Designing a minibinder against archaeal translation initiation factor 5A

The target is translation initiation factor 5A from Archaea.

Target sequence: MVLKWVMSTKYVEAGELKEGSYVVIDGEPCRVVEIEKSKTGKHGSAKARIVAVGVFDGGKRTLSLPVDAQVEVPIIEKFTAQILSVSGDVIQLMDMRDYKTIEVPMKYVEEEAKGRLAPGAEVEVWQILDRYKIIRVK

Starting binder sequence: SQEEIRRQIQGLRNNLRFFERKYRELQAAREEHGPTEVEERAERNLARAIELIKRDIKRLEEELSQ

The two are predicted to dock like this:
Amino acid sequence: MVLKWVMSTKYVEAGELKEGSYVVIDGEPCRVVEIEKSKTGKHGSAKARIVAVGVFDGGKRTLSLPVDAQVEVPIIEKFTAQILSVSGDVIQLMDMRDYKTIEVPMKYVEEEAKGRLAPGAEVEVWQILDRYKIIRVK
Amino acid sequence: SQEEIRRQIQGLRNNLRFFERKYRELQAAREEHGPTEVEERAERNLARAIELIKRDIKRLEEELSQ
Repeated sequence: MVLKWVMSTKYVEAGELKEGSYVVIDGEPCRVVEIEKSKTGKHGSAKARIVAVGVFDGGKRTLSLPVDAQVEVPIIEKFTAQILSVSGDVIQLMDMRDYKTIEVPMKYVEEEAKGRLAPGAEVEVWQILDRYKIIRVK
Repeated sequence: SQEEIRRQIQGLRNNLRFFERKYRELQAAREEHGPTEVEERAERNLARAIELIKRDIKRLEEELSQ
């Protein structure tokens, strides 16, 4: 039995991450804003100290681990949607790939995009781990 | 505000025209070549969205008349 959601993340070594990379920390997708690599002792492996900010919640997170440790990286799907309605705290979209409707809470809209939301506008949307974020009005 | 409601109605009418055109295109493709599963799903999604948009327009127009 093959589940359609199996490819929502992939594994990479922590040492492959860099500023601007994405990583899952405690189940939350985050963007790396700082990464420092250092060697510990004569016989220790190199370590990475990662500072990242949650994509959806803006929360700062720190992770320290060996550079050869495996970390989860989210698969980010980017697509164009059209705004159907803007109502209170919810934006209703139509995915232009298959015309499915999607609801996105206002808190998952990039600040620069909030003032430009209107029915008929096209937006860039990111799908990450079953959640959607409106990135910008095109 | 009434101006904001009018802008929303215009945006919804623009959406409606676009999606109704796409819906007719899918219906024509189904009649000409038979549907794929993807096209059947898109047709159903568009039909549902069109009905939702029509309902929203009617509600907003009623708000303007009050």

Every structure and outcome described here comes from computation, so the effects are plausible predictions that no experiment has checked.

The first design replaces binder Phe19 with Tyr, and it is predicted to bind more weakly than the starting sequence. Phe19, on the first helix, lies against the target's Gln82, Leu84, Met94 and Met96, while the variant has no reliable placement on the target. The added hydroxyl may be hard to accommodate on this largely nonpolar patch as the binder currently sits. The starting sequence remains the parent sequence, the best so far and the basis for the next design.

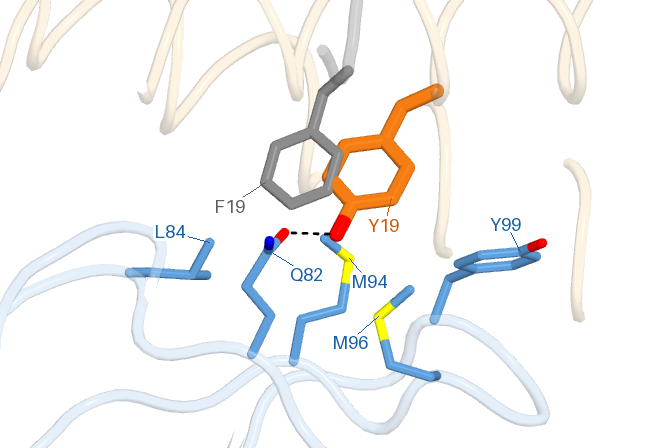
Binder Phe19 to Tyr beside target Gln82, Leu84, Met94, Met96 and Tyr99, with the old side chain gray, the new one orange and the target's residues blue. These views use one predicted model apiece and draw its polar contacts as dashes; some don't hold up in repeat predictions, and the text doesn't count them.

For Ala49 to Gly, on the binder's second helix, the predicted verdict is improved binding. Alanine rests on target Met94, whereas glycine only grazes Met94 and Thr101, and binder Asn15 gains a hydrogen bond to target Gln82. Glycine usually costs helix stability, but losing the methyl group may let the helices settle more snugly. Gly49 enters the parent sequence.

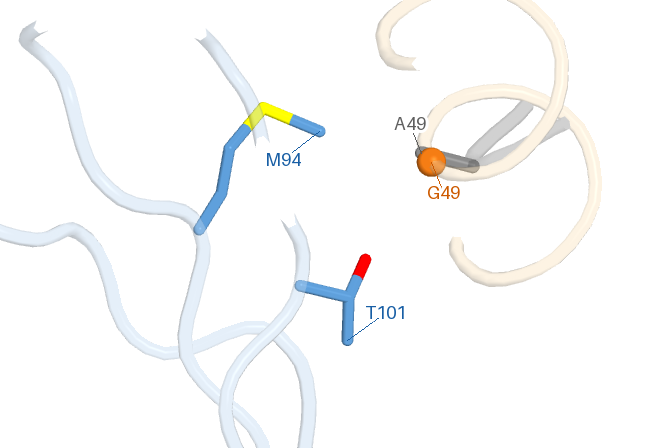
Ala49 to Gly, with target Met94 and Thr101.

Following Phe19 to Ser, Lys22 to Leu, Leu46 to Tyr and Ile53 to Trp, predicted binding is greatly reduced. In the parent sequence, binder Phe19, Lys22 and Leu46 gather around target Tyr99, and Ile53 meets target Leu84. The variant has no dependable binding pose. Removing one ring while adding bulky ones elsewhere probably spoils the fit, though no single replacement can be blamed.

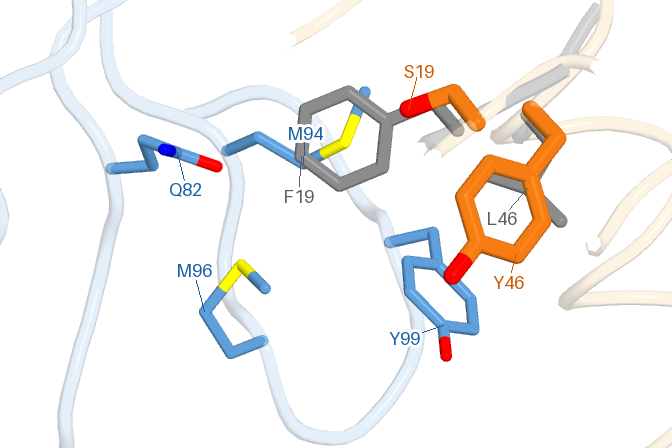
Phe19 to Ser and Leu46 to Tyr, overlaid on the earlier pose, with target Gln82, Met94, Met96 and Tyr99.

If Leu12 to Arg, Leu46 to Ile, Ile53 to Val and Asp56 to Glu are made together, binding is expected to be severely compromised. Binder Leu12, Leu46 and Ile53 cover target Pro119, Tyr99 and Leu84, respectively, and the model cannot place the variant with confidence. A charge at position 12 and reshaped side chains at 46 and 53 could each disturb this nonpolar packing. The parent sequence stands.

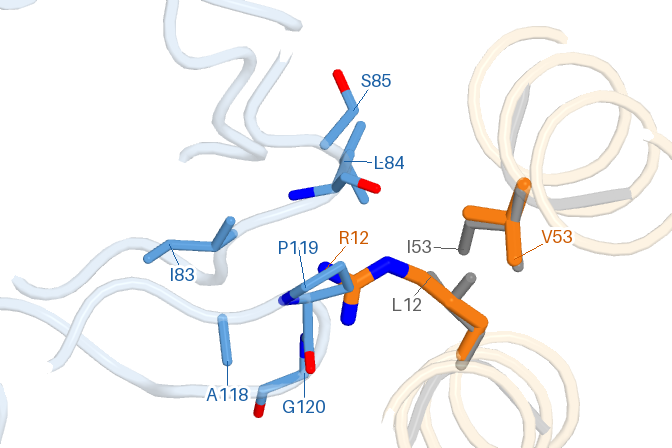
Leu12 to Arg and Ile53 to Val, superimposed on the earlier pose, with target residues including Leu84 and Pro119.

The Gly49 to Lys design, built from the same parent sequence, is predicted to be a much weaker binder. Glycine sits just at the reach of target Met94 and Thr101, and with lysine no convincing complex emerges. Since glycine also outperforms alanine, the likely lesson is that this spot has little room for a side chain, especially a long, charged one.

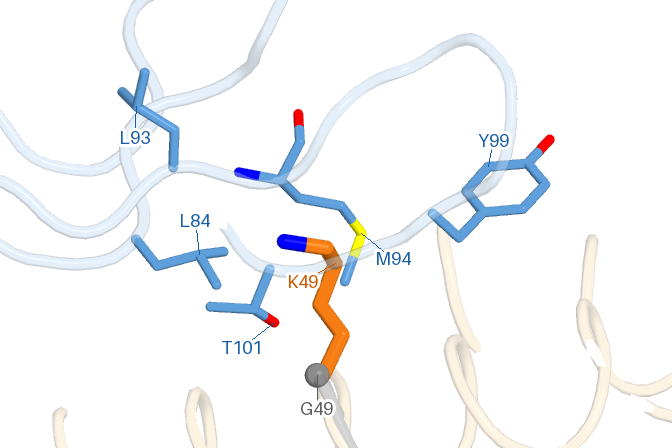
Gly49 to Lys, laid onto the earlier pose, with target residues including Met94 and Thr101.

For Leu46 to Ala, the computed verdict is sharply worsened binding. Leucine presses against target Tyr99, and trimming it leaves the binder without a reliable pose. Because this replacement comes alone, it is good evidence that Leu46 matters, probably by covering the tyrosine ring and perhaps by bracing the binder's helices. Leucine stays.

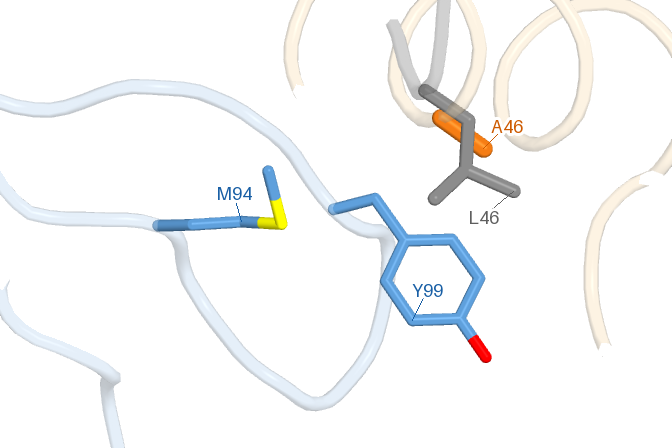
Leu46 to Ala, with target Met94 and Tyr99.

After Phe18 to Asn, Phe19 to Arg, Val38 to Thr and Arg41 to Phe, modelled binding drops steeply. Both binder phenylalanines touch target Met96, and Phe19 also reaches Gln82, Met94 and Tyr99; positions 38 and 41 have no consistent target contact. The variant's placement is uncertain. Aromatic rings pair well with methionine, so exchanging them for polar groups is the likeliest cause, and the design is set aside.

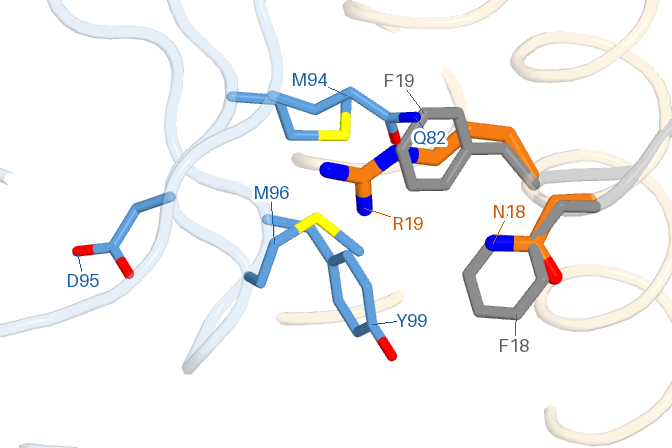
Phe19 to Arg and Phe18 to Asn, overlaid on the earlier pose, with target residues including Met94, Met96 and Tyr99.

With Phe18 to Leu, Val38 to Gly, Arg41 to Lys and Asn45 to Leu, binding would probably be badly compromised. Binder Asn45 hydrogen bonds to the backbone of target Asp98 and lies along Tyr99 and Lys100. A leucine side chain cannot make that bond, and the design also gives up the Phe18 ring on target Met96. Either loss could help explain why no trustworthy pose is found. The parent sequence is unchanged.

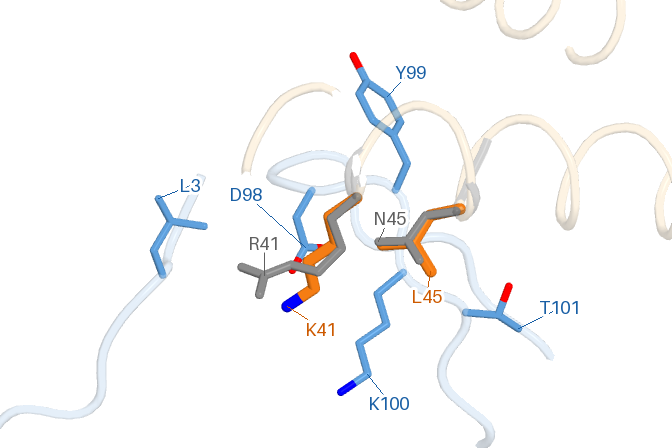
Asn45 to Leu and Arg41 to Lys, superimposed on the earlier pose, with target residues including Asp98, Tyr99 and Lys100.

The design carrying Asp56 to Phe is predicted to be a stronger binder than the parent sequence. Aspartate, on the second helix, only brushes target Leu84 and Ser85, while phenylalanine packs against both. A large nonpolar ring presumably covers the leucine better than a short carboxylate that prefers water. Phe56 is carried forward.

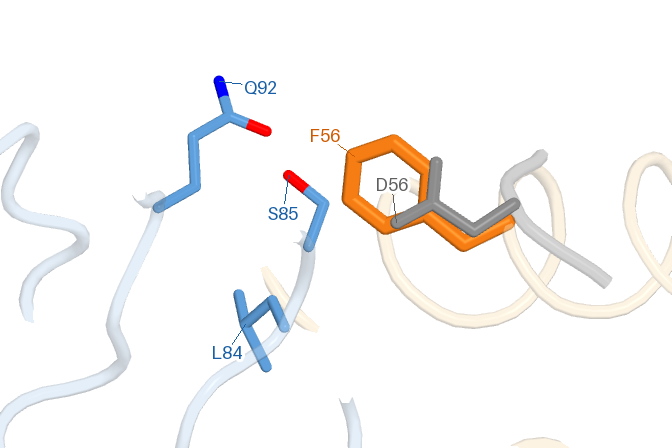
Asp56 to Phe, with target Leu84, Ser85 and Gln92.

For Gln8 to Phe, Phe19 to Trp, Lys22 to Leu and Asn45 to His, the predicted verdict is much worse binding. Gln8's contact with target Pro119, Phe19's central patch and Asn45's bond to target Asp98 are all altered at once, and no credible pose results. Tryptophan may be too large and histidine may miss the backbone, but this design cannot separate those possibilities and is dropped.

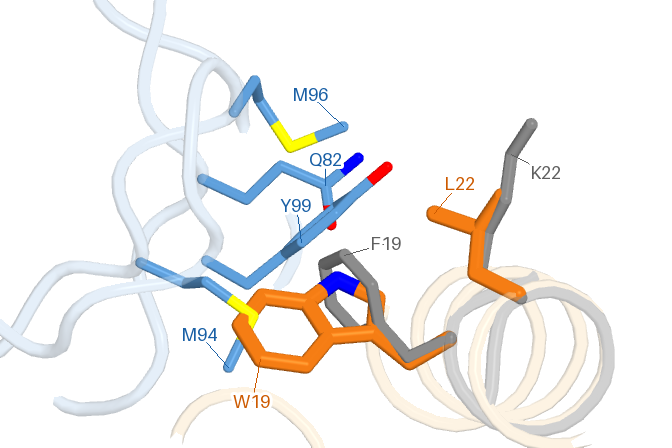
Phe19 to Trp and Lys22 to Leu, laid onto the earlier pose, with target Gln82, Met94, Met96 and Tyr99.

Following Phe19 to Tyr, Lys22 to Arg, Asn45 to Asp and Leu46 to Val, computed binding is greatly diminished. All of these binder positions border target Tyr99, and the variant cannot be docked with confidence. Aspartate lacks the amide that can donate a hydrogen bond to the backbone of target Asp98, and valine shortens Leu46, as alanine did. These are plausible causes, neither isolated here, and the parent sequence is retained.

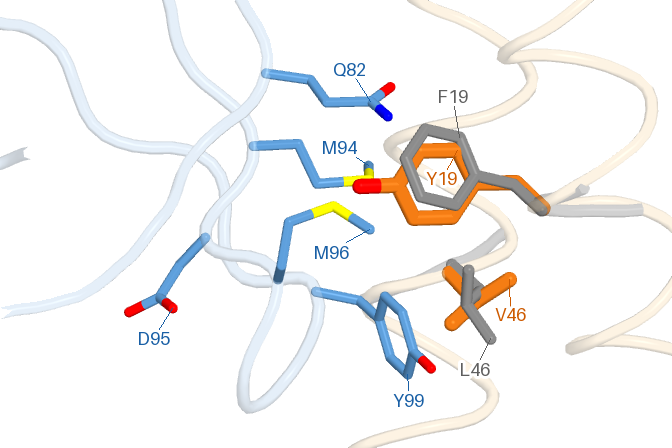
Phe19 to Tyr and Leu46 to Val, overlaid on the earlier pose, with target residues including Gln82, Met94 and Tyr99.

If binder Asn15 is replaced with Ile, binding is expected to improve. Asparagine touches and hydrogen bonds to target Gln82, whereas isoleucine rests on target Gly120. Glycine leaves its backbone exposed, and a nonpolar side chain lying over it may be worth more than a hydrogen bond that competes with water. Ile15 joins the parent sequence.

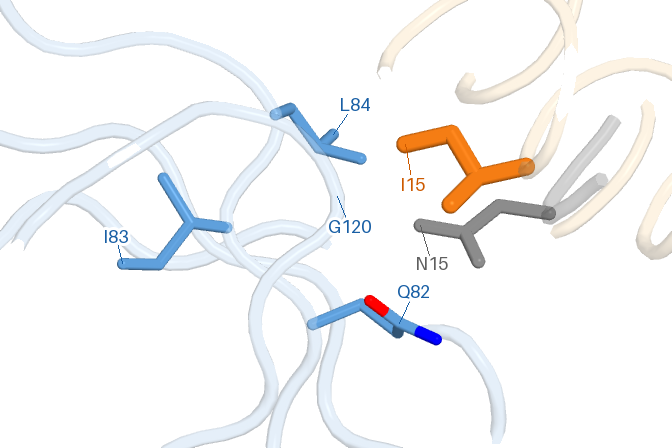
Asn15 to Ile, with target Gln82, Ile83, Leu84 and Gly120.

The Asn14 to Thr design is predicted to bind about as well as the parent sequence. Neither residue makes lasting contact with the target, which fits the neutral result. Neighboring Ile15 picks up packing against target Gln82, without a clear benefit, and the replacement is not adopted.

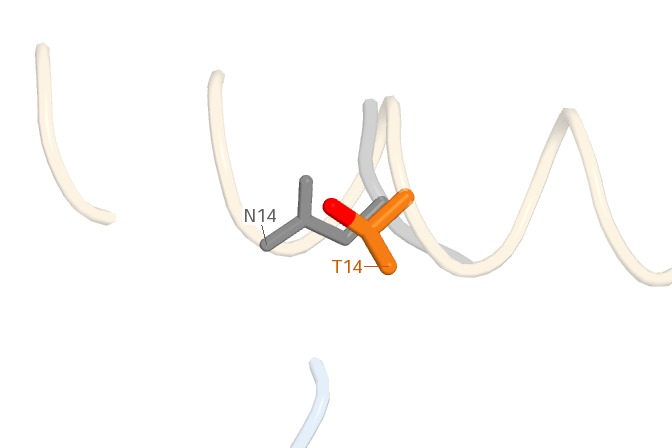
Asn14 to Thr, with no target residue near enough to be drawn.

For Gln8 to Asn, Asn14 to Thr, Phe19 to Tyr and Leu60 to His, the modelled verdict is improved binding. Asn8 keeps the contact with target Pro119, and positions 14 and 60 stay clear of the target. Tyr19 packs against target Gln82, Met94 and Tyr99 and adds a hydrogen bond to Gln82, which binder Ile15 also touches.

Tyrosine at 19 was unfavorable in the starting sequence, so its effect seems to depend on context. Perhaps removing Asn15 frees Gln82 to pair with the hydroxyl. Tyr19 cannot be credited alone, however, and all four replacements enter the parent sequence.

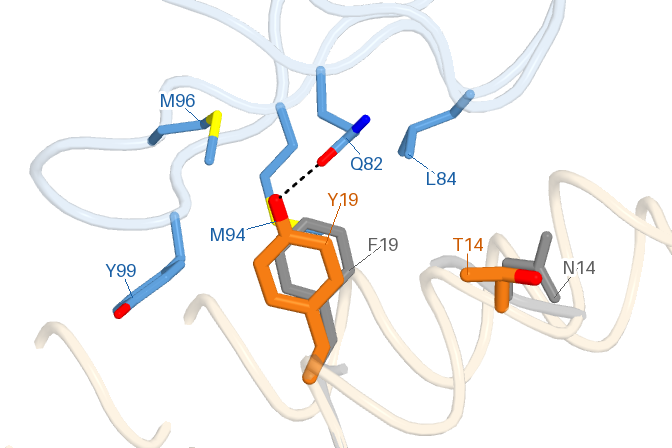
Phe19 to Tyr and Asn14 to Thr, with target Gln82, Leu84, Met94, Met96 and Tyr99.

After Gly11 to Ala, Arg17 to Pro, Val38 to Arg and Glu39 to Asp, predicted binding is enhanced. Ala11 skims target Pro119 and Gly120 as glycine did, and the other replacements make no steady target contact. Elsewhere, binder Phe18 and Tyr19 gain packing on target Met96 and Lys22 on Tyr99, while Ala42 eases away from Tyr99. A small shift of the helices is possible, since proline tends to bend them, but the contacts do not identify the cause. The whole set is kept.

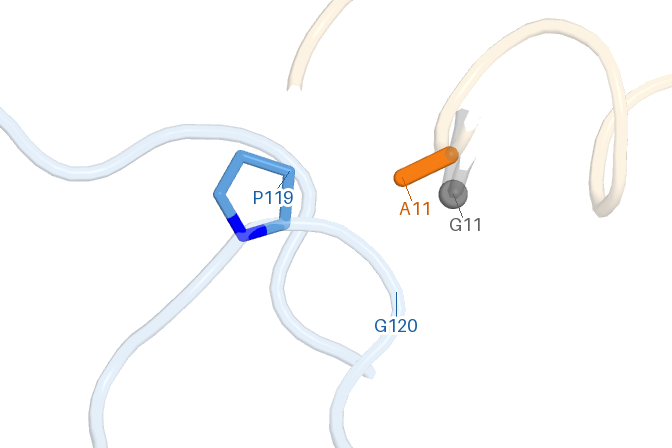
Gly11 to Ala, with target Pro119 and Gly120.

With Ala11 to Arg, Tyr19 to Met, Lys22 to Val and Ala42 to Tyr, binding would probably be severely weakened. Arg11 reaches target Ala118 and Pro119, Tyr42 packs on Asp98 and Tyr99, and Val22 still meets Tyr99. Met19, however, holds only target Met94, losing the Gln82 hydrogen bond and the packing on Met96 and Tyr99. New contacts at the margins apparently fail to make up for the central ring, although the replacements are not tested separately.

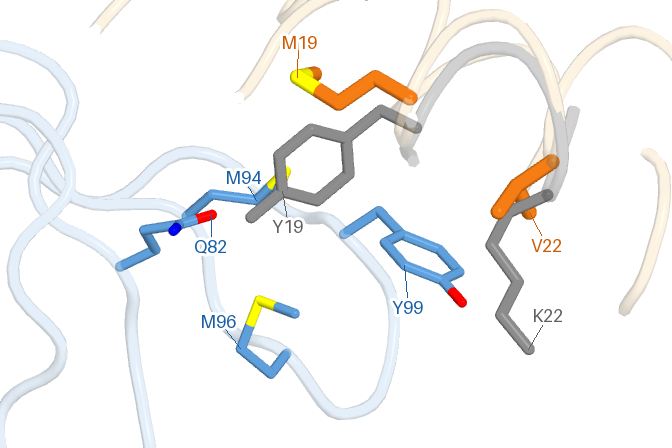
Tyr19 to Met and Lys22 to Val, with target Gln82, Met94, Met96 and Tyr99.

The best design overall is therefore the parent sequence that last gained Ala11, Pro17, Arg38 and Asp39. It is predicted to bind far better than the starting sequence, with a confidently modelled interface.

Final binder sequence: SQEEIRRNIQALRTILPFYERKYRELQAAREEHGPTERDERAERNLARGIELIKRFIKRHEEELSQ

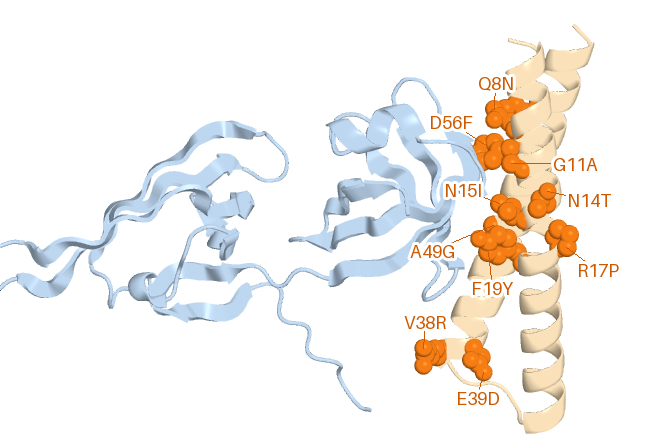
The whole final complex, with the target pale blue, the binder pale orange and the side chains that differ from the start as orange spheres.

The predictions favor a binder that covers the target's exposed nonpolar side chains and adds well-placed hydrogen bonds. Around target Met94, Met96 and Tyr99, they favor aromatic rings at binder positions 18 and 19 and leucine at 46, with Lys22 alongside. Tyrosine at 19 can bond to target Gln82, but appears in an improved design only when Ile15 is present. Asn45 supplies the bond to the backbone of target Asp98, and position 49 does best as glycine.

Toward target Leu84, Pro119 and Gly120, the predictions favor nonpolar side chains: Leu12, Ile15, Ile53 and Phe56, with Asn8 touching Pro119 and Leu52 meeting Thr101. They argue against a long, charged residue at 49 and against trimming Leu46. Less directly, because the evidence comes from combined replacements, they also discourage losing the rings at 18 and 19, putting a charge at 12, or replacing Asn45.